# Designing a minibinder for Bacillus Immunity protein 50

The target is Immunity protein 50 from Bacillus.

Target sequence: MQNISEHNFSELLGQSVKEINPEVNLPLIIVFEDGRLTVECAWRIRNHREVQVGKPDYELTNSDGSRFRKIARKLLLNRKVQKIHHFSPISDLTIEFDENVFLDIFHDSSFFEGWQLNIGDNFHVSLPGGSLG

Starting binder: MKTEEIIELFEKLVEGRIERFEERIDKAMQQFKEALESGKKSDKEAFEEFMKRLEAIVELFIEMIGKLIKFFEKKMKKALQ

Structure prediction before any mutation:
Amino acid sequence: MQNISEHNFSELLGQSVKEINPEVNLPLIIVFEDGRLTVECAWRIRNHREVQVGKPDYELTNSDGSRFRKIARKLLLNRKVQKIHHFSPISDLTIEFDENVFLDIFHDSSFFEGWQLNIGDNFHVSLPGGSLG
Amino acid sequence: MKTEEIIELFEKLVEGRIERFEERIDKAMQQFKEALESGKKSDKEAFEEFMKRLEAIVELFIEMIGKLIKFFEKKMKKALQ
Repeated sequence: MQNISEHNFSELLGQSVKEINPEVNLPLIIVFEDGRLTVECAWRIRNHREVQVGKPDYELTNSDGSRFRKIARKLLLNRKVQKIHHFSPISDLTIEFDENVFLDIFHDSSFFEGWQLNIGDNFHVSLPGGSLG
Repeated sequence: MKTEEIIELFEKLVEGRIERFEERIDKAMQQFKEALESGKKSDKEAFEEFMKRLEAIVELFIEMIGKLIKFFEKKMKKALQ
């Protein structure tokens, strides 16, 4: 059973998304005004009702994949972070942006890191297995 | 956290990042070979795209290792106090 942890990553609140990597061969990288999130694990962009772009859509190497990467960029670019929900003991994240946009991140590996978050001088990582480092 | 545990964690994280790097290189190589075989692009265009992917993969790897080294340094300094 997962619980919302006390980690709220307040330094990221109110920051806007400035850049999204366009490269299919790289993990999802989201650049904020003063922060950076790299997602190696499963993720989805959604609103309250439906998934709009998931990692498998984003990673398609055909014209549909190119379209999904453009949609993901449109959904995230310039959005402001309203809240971050960190879950424990397996470090899933949900980032709430303004305008009904959510990014869910699911740590999914015993061997690999899931995600890394840099905010100013602080570094956070979901370690292999999912604990927060 | 004890120094031995921090060292083991660092080794594990480095191993994982090396494996990701190798996977991305392999995929980029396969994409290049497929582009050459398809003939849909000139060989020069296919090579230029491959080189761009390779540069991006290497740049990410170097950055990620650098951050991991800082993470390790921070953990070790705390443990050695």

All structures and binding changes here are computed predictions, not measurements.

## Helix 1 and the target's loops

Q: Binder Leu13 packs against target Glu113, Leu127 and Pro128, while Gly16 grazes target Phe111 and Phe112. Is L13N + G16E predicted to enhance affinity, harm it or leave it alone?

A: Harm it, severely, so the starting design remains the current lead. No reliable bound structure emerges. Lost hydrophobic packing at 13 or crowding at 16 could be responsible.

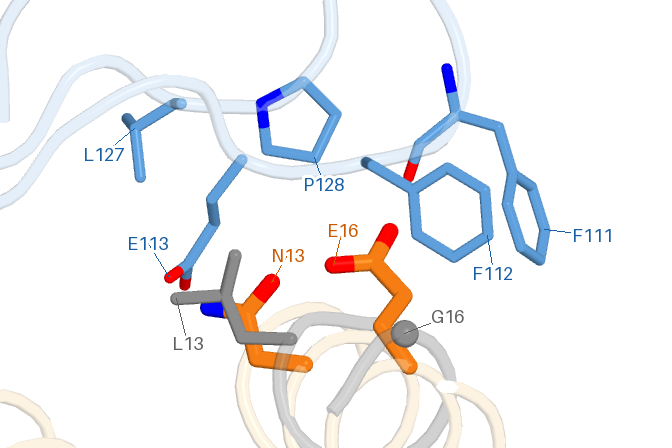
L13N + G16E by target Phe111, Phe112, Glu113, Leu127 and Pro128, with old side chains gray, new ones orange and target residues blue. In every panel, a dashed line is a polar contact in that particular model; some don't hold up in repeat predictions, and the text doesn't count them.

Q: Binder Lys12 rests on target Pro128, and binder Glu23 brushes target Phe112. Would you expect K12E + E23W to loosen the hold?

A: Yes, the predicted hold loosens, and the lead stays. Glu12 still meets the proline, while Trp23 finds no lasting partner. The contacts offer no clear explanation.

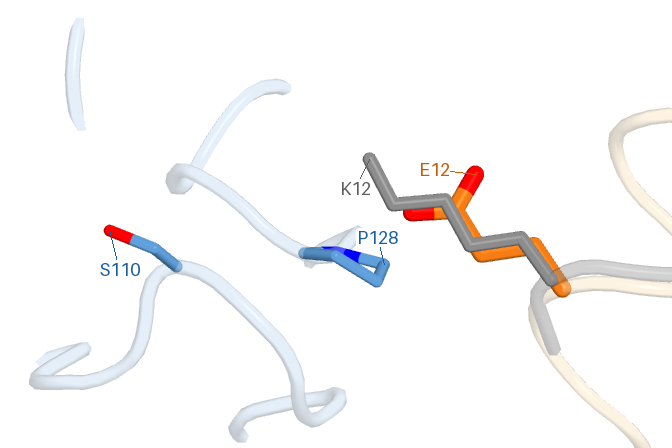
K12E near target Ser110 and Pro128.

Q: Binder Leu13 lies on target Glu113, Leu127 and Pro128, and Leu60 on target Leu26 and Pro27. Would L13S + L60W give a better predicted binder?

A: No, a much worse one. Trp60 extends to target Ile29, Arg36 and Thr38. Ser13 hydrogen-bonds to Glu113 but abandons Leu127 and Pro128. That lost packing is a plausible cause, though tryptophan may also be too bulky.

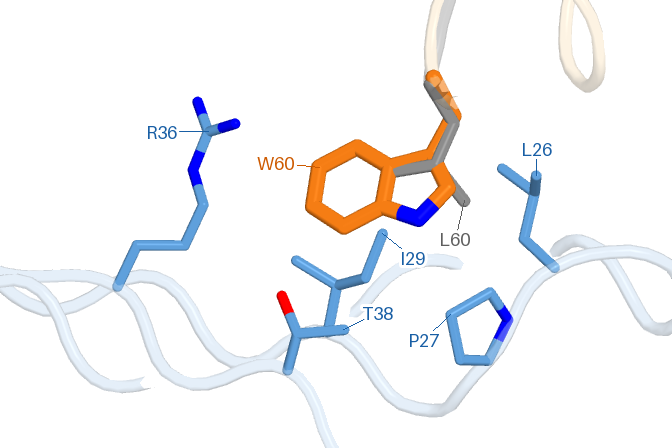
L60W among target Leu26, Pro27, Ile29, Arg36 and Thr38.

## Around target Glu40 and Phe112

Q: Binder Arg20 forms a salt bridge with target Glu40 and leans on target Phe112; Arg53 skims target Asn25. How would you classify the predicted effect of R20S + R53N?

A: Neutral, leaving the lead in place. Both new side chains make only faint contact. The lost bridge may be dispensable, or offset by a new one between binder Lys52 and target Glu23.

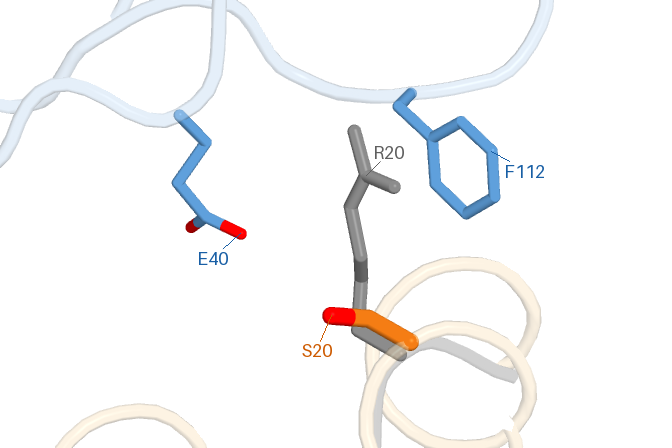
R20S beside target Glu40 and Phe112.

Q: Binder Leu9 packs on target Leu127, and Arg20 contacts target Glu40 and Phe112. Should L9Q + R20M weaken the grip?

A: No, the modelled grip is about the same. Gln9 hardly reaches Leu127, while Met20 lies against both of arginine's partners. The charge at 20 appears optional.

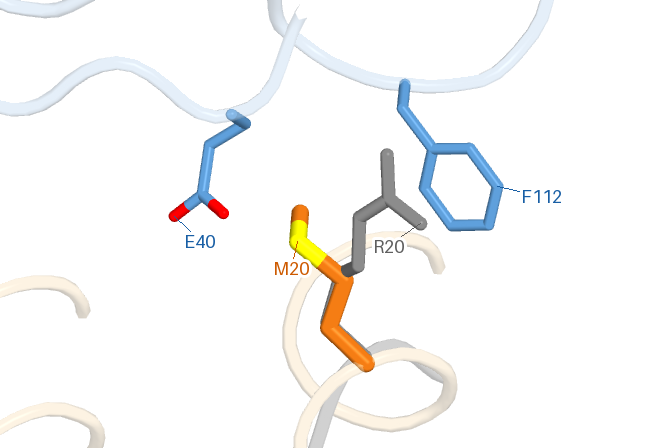
R20M beside target Glu40 and Phe112.

Q: Binder Gly16 sits just off target Phe111 and Phe112, and Arg20 pairs with target Glu40. Would ordering G16A + R20K get me a better binder?

A: No, a predicted equivalent, so the lead stands. Ala16 packs on both rings, and Lys20 keeps only the Phe112 contact. There seems to be room for a methyl group at 16.

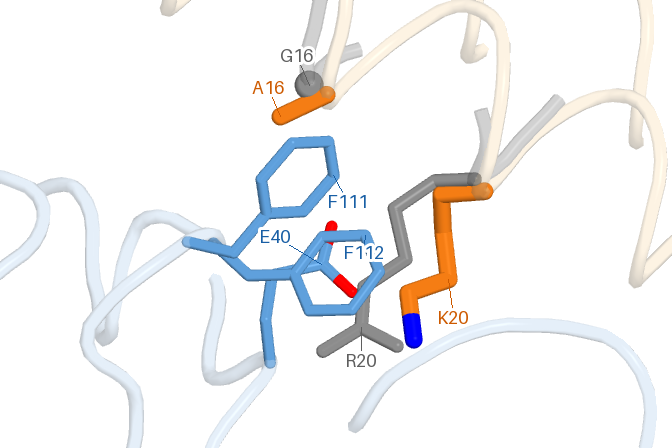
G16A + R20K with target Glu40, Phe111 and Phe112.

Q: Binder Arg20 and Glu63 form salt bridges with target Glu40 and Arg36, respectively. Is R20E + E63R predicted to be enhancing, neutral or detrimental?

A: Strongly detrimental, and the variant is dropped. It yields no trustworthy complex. Each reversal would put like charges together, which probably costs more than simply removing a bridge.

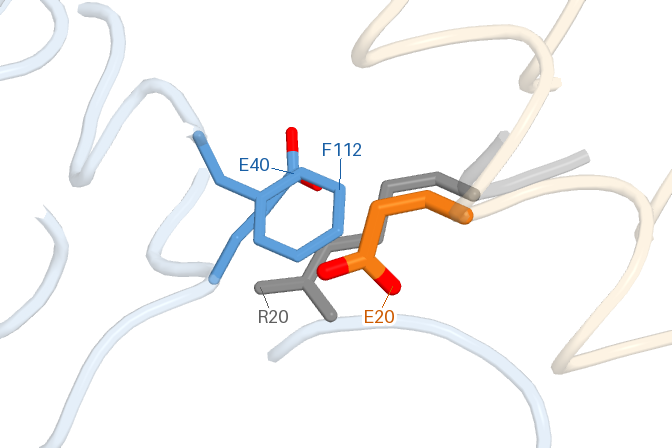
R20E near target Glu40 and Phe112.

## Helix 2 and the target's strands

Q: Binder Lys27 grazes target Asn25, and Phe71 covers target Phe123, Val125 and Gly133. Would you expect K27Y + F71Y to loosen the hold?

A: No, the computed hold is essentially unchanged. Tyr27 settles on target Val24, and Tyr71 keeps all three partners, presumably because the aromatic ring is preserved.

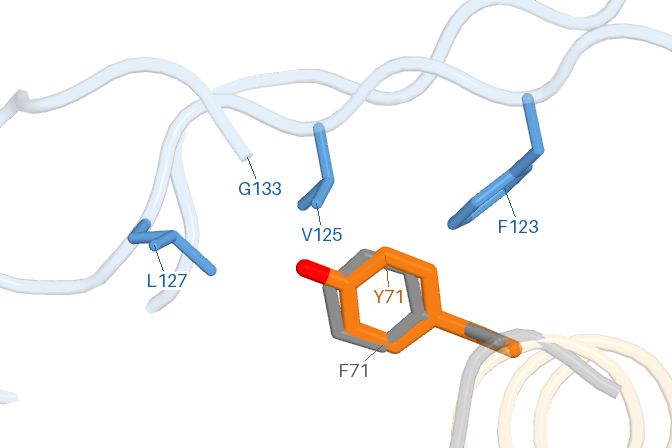
F71Y with target Phe123, Val125, Leu127 and Gly133.

Q: Binder Arg20 meets target Glu40 and Phe112, while Ile57 lightly touches target Asn25 and Leu26. Would R20V + I57W be a better binder to order?

A: No, it is predicted to be far worse, with no dependable binding arrangement. Tryptophan may not fit against this loop, and valine is a poor helix former. Either could contribute.

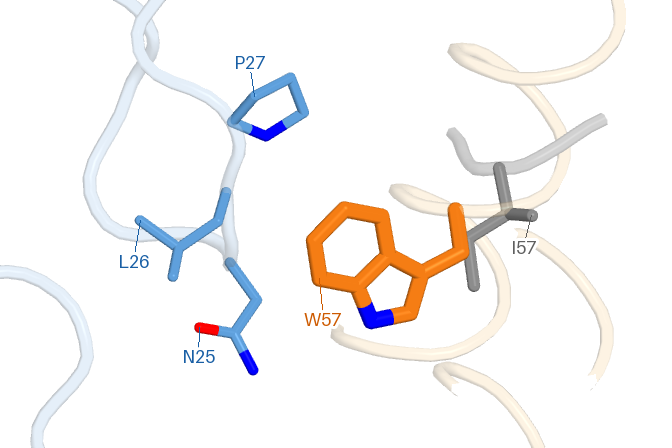
I57W by target Asn25, Leu26 and Pro27.

Q: Binder Ala56 brushes target Leu26. Binder Lys67 packs on target Asn118 and Phe123, close to the positive target Arg36. How does A56I + K67V affect predicted affinity?

A: It lowers it sharply, so the lead is kept. Ile56 packs on Leu26, Val67 retains only Phe123, and binder Met64 leaves target Gln116. Removing the like charge is not enough here; two beta-branched residues may strain the helix, or valine may suit its polar neighbours poorly.

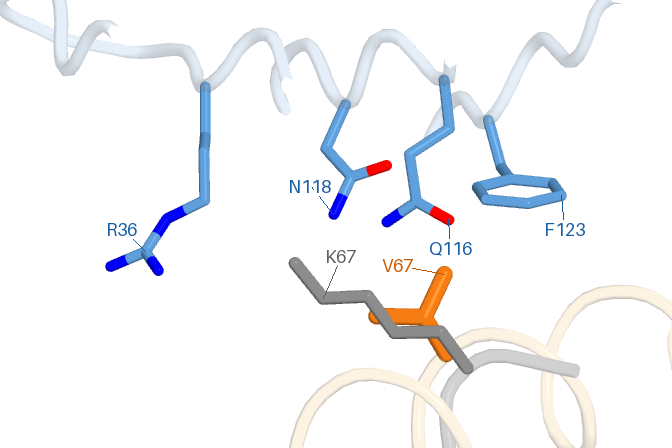
K67V among target Arg36, Gln116, Asn118 and Phe123.

Q: Binder Lys52 has no steady partner, and Lys67 lies on target Asn118 and Phe123 near target Arg36. Should K52R + K67N weaken the grip?

A: No, the predicted grip tightens, and this variant becomes the current lead. Arg52 forms a salt bridge with target Glu23. Asn67 keeps Phe123 and hydrogen-bonds to target Gln116, with no charge to repel Arg36. Both changes plausibly help, but their shares cannot be separated.

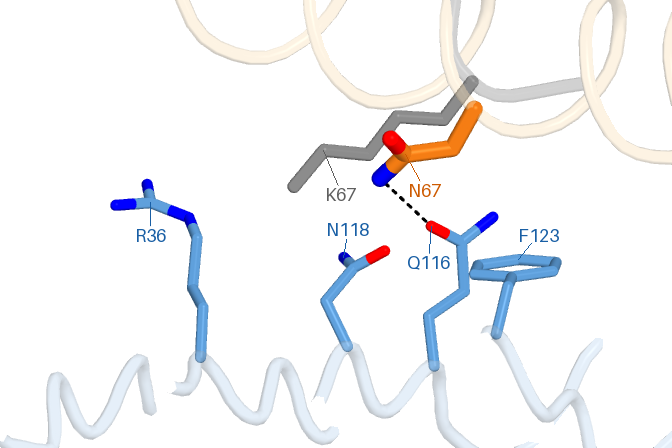
K67N among target Arg36, Gln116, Asn118 and Phe123.

## Along the target's 111–113 loop

Q: In the current lead, binder Arg17 bridges target Glu40 and Glu113. Binder Arg24 pairs with Glu40, packs on target Pro27 and hydrogen-bonds to the backbone of target Asn25. Would R17K + R24K give a better predicted binder?

A: No, a comparable one, and it is not adopted. Lys24 loses the Pro27 and Asn25 contacts, but the lysines preserve all three salt bridges. Positive charge may matter more than exact shape.

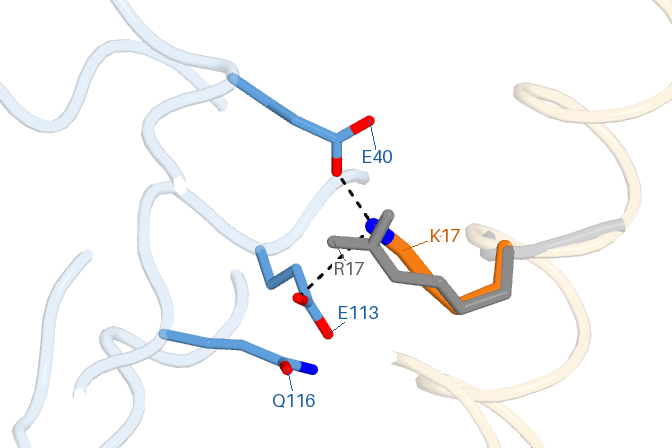
R17K with target Glu40, Glu113 and Gln116.

Q: Binder Lys12 rests on target Pro128, and Glu19 on target Phe111 and Phe112. Is the predicted effect of K12R + E19H enhancing, neutral or detrimental?

A: Neutral. Arg12 only skims the proline, and His19 packs on both rings, suggesting that this contact needs no negative charge.

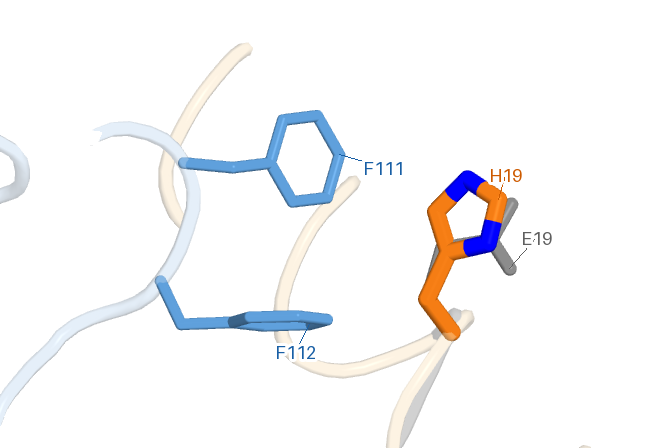
E19H against target Phe111 and Phe112.

Q: Binder Glu19 contacts target Phe111 and Phe112, and Leu68 contacts target Glu113. Would you expect E19D + L68F to loosen the hold?

A: No, the modelled hold barely moves, and the lead stays. Asp19 mostly withdraws from the rings, while Phe68 adds target Gln116 and Phe123. The changes may cancel, or both may matter little.

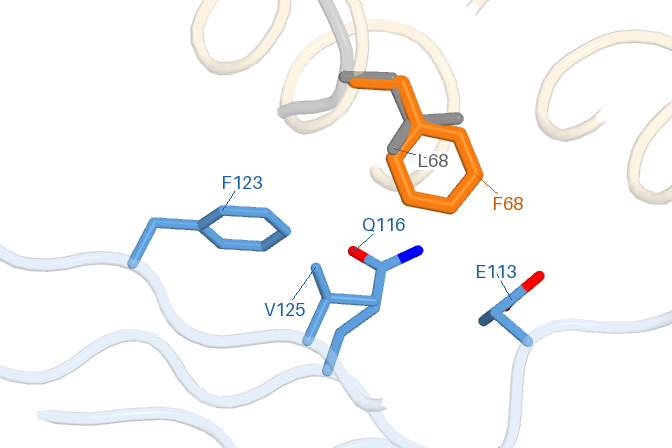
L68F with target Glu113, Gln116, Phe123 and Val125.

Q: Binder Leu13 packs on target Glu113, Leu127 and Pro128, and Arg20 on target Phe112 while pairing with target Glu40. Would ordering L13I + R20N be an upgrade?

A: No, the prediction is a tie. Asn20 keeps only Phe112, but Ile13 retains all three partners. Set beside the asparagine and serine variants at 13, this suggests the position needs hydrophobic bulk.

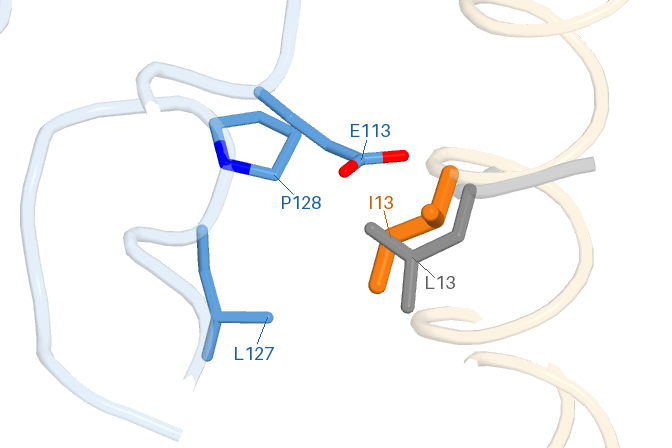
L13I against target Glu113, Leu127 and Pro128.

Q: Binder Lys12 lies on target Pro128, and Gly16 grazes target Phe111 and Phe112. How would you classify the predicted effect of K12A + G16L?

A: Highly detrimental. Ala12 loses steady contact. Leu16 packs on Phe111, but binder Glu15 leaves that ring and binder Arg17 loses target Glu40. Leucine may wedge the helix away, though the loss at 12 could contribute.

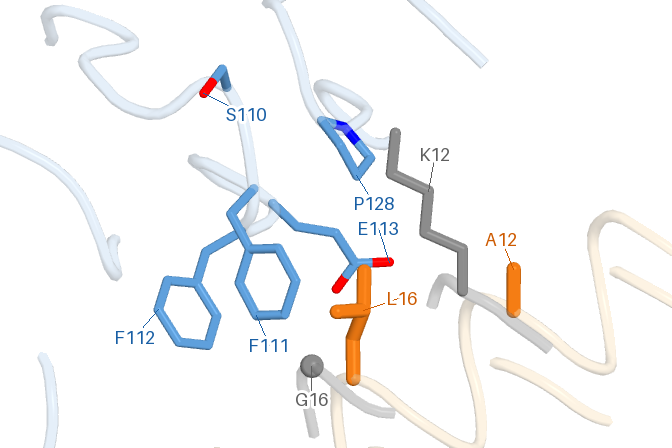
K12A + G16L by target Ser110, Phe111, Phe112, Glu113 and Pro128.

## Around target Arg36 and the nearby loops

Q: Binder Lys27 brushes target Val24 and Asn25, and Glu63 packs on and forms a salt bridge with target Arg36. Should K27S + E63I weaken the grip?

A: No, the computed grip is much the same. Ser27 hydrogen-bonds to Asn25, while binder Arg24 loses its bond to that residue's backbone. Ile63 still packs on Arg36, so the bridge seems replaceable.

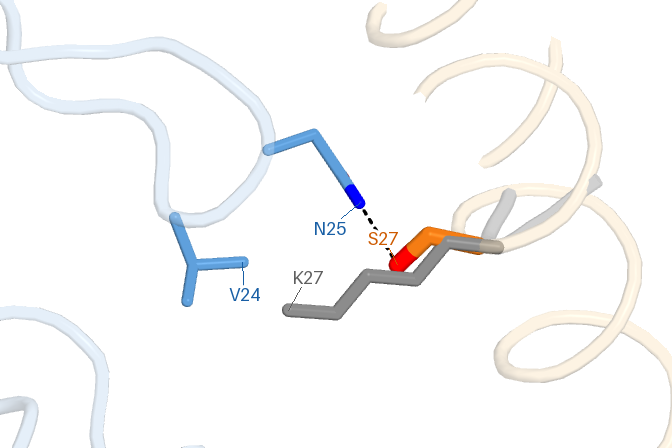
K27S near target Val24 and Asn25.

Q: Binder Gly16 faces target Phe111 and Phe112 with little contact, and Glu63 pairs with target Arg36. Would G16Q + E63D give a better predicted binder?

A: No, a far poorer one, and the lead stands. Gln16 packs on both rings and hydrogen-bonds to the Phe111 backbone, but binder Leu13, Glu15 and Glu19 each lose a contact. Asp63 scarcely reaches Arg36. Crowding at 16 would fit the earlier variants, though the shorter acid may also hurt.

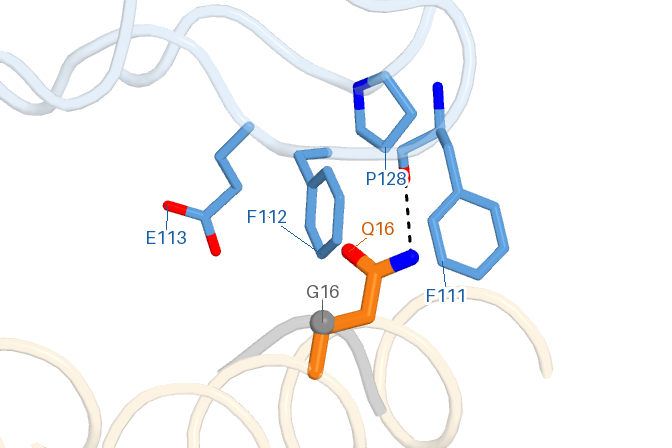
G16Q by target Phe111, Phe112, Glu113 and Pro128.

Q: Binder Leu60 packs on target Leu26 and Pro27, and Leu68 on target Glu113. Is L60F + L68I predicted to be enhancing, neutral or detrimental?

A: Enhancing, and it becomes the current lead. Phe60 keeps both partners and adds target Ile29 and Thr38, while Ile68 only grazes target Glu113 and Gln116. Fuller coverage of this largely hydrophobic patch is a plausible reason, although neither mutation is tested alone.

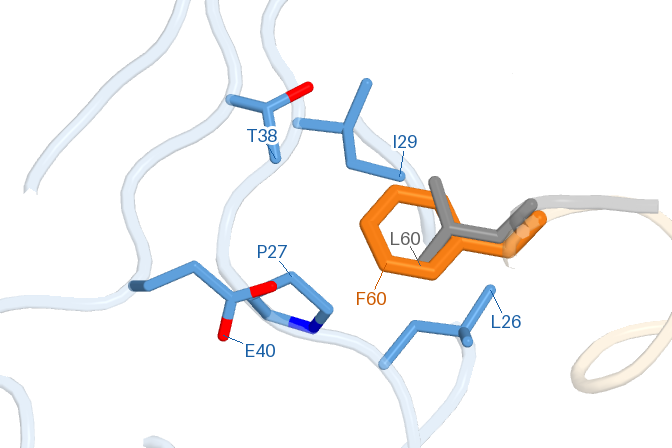
L60F among target Leu26, Pro27, Ile29, Thr38 and Glu40.

## What the predictions favor

The best design carries K52R + L60F + K67N + L68I. It is predicted to bind far better than the starting design, with a confidently modelled interface.

Final binder: MKTEEIIELFEKLVEGRIERFEERIDKAMQQFKEALESGKKSDKEAFEEFMRRLEAIVEFFIEMIGNIIKFFEKKMKKALQ

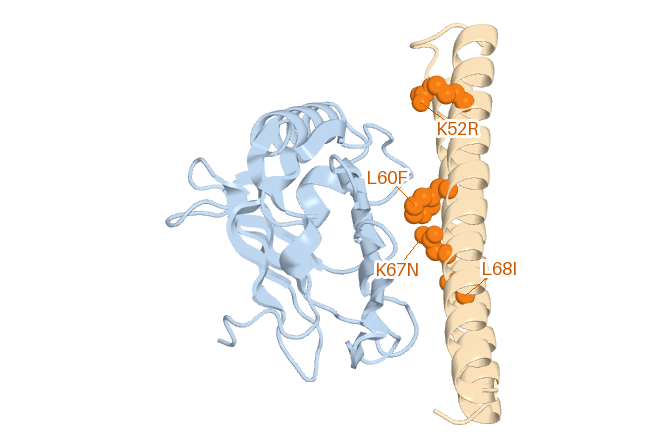
The final complex, with the target pale blue, the binder pale orange and the side chains that differ from the start as orange spheres.

Because the mutations come in pairs, these preferences are inferences. The predictions favor three nonpolar anchors on the binder: leucine or isoleucine at 13 against target Leu127 and Pro128, phenylalanine at 60 over target Leu26, Pro27, Ile29 and Thr38, and an aromatic ring at 71 on target Phe123 and Val125. Binder position 16 does best small, as glycine or alanine, beside target Phe111 and Phe112.

Around these, they favor positive residues at binder 17 and 24 facing the target's Glu40 and Glu113, arginine at 52 for target Glu23, and neutral, polar asparagine at 67 for target Gln116. Glutamate or isoleucine serves at binder 63, and positions 19, 20, 27 and 68 accept several side chains.

The predictions argue against small polar residues at binder 13, anything larger than alanine at 16, and charges that repel target Glu40 or Arg36. Tryptophan at binder 57 or 60, valine at 20 or 67, isoleucine at 56 and aspartate at 63 also warrant caution, since each appears only in a variant with much weaker predicted binding.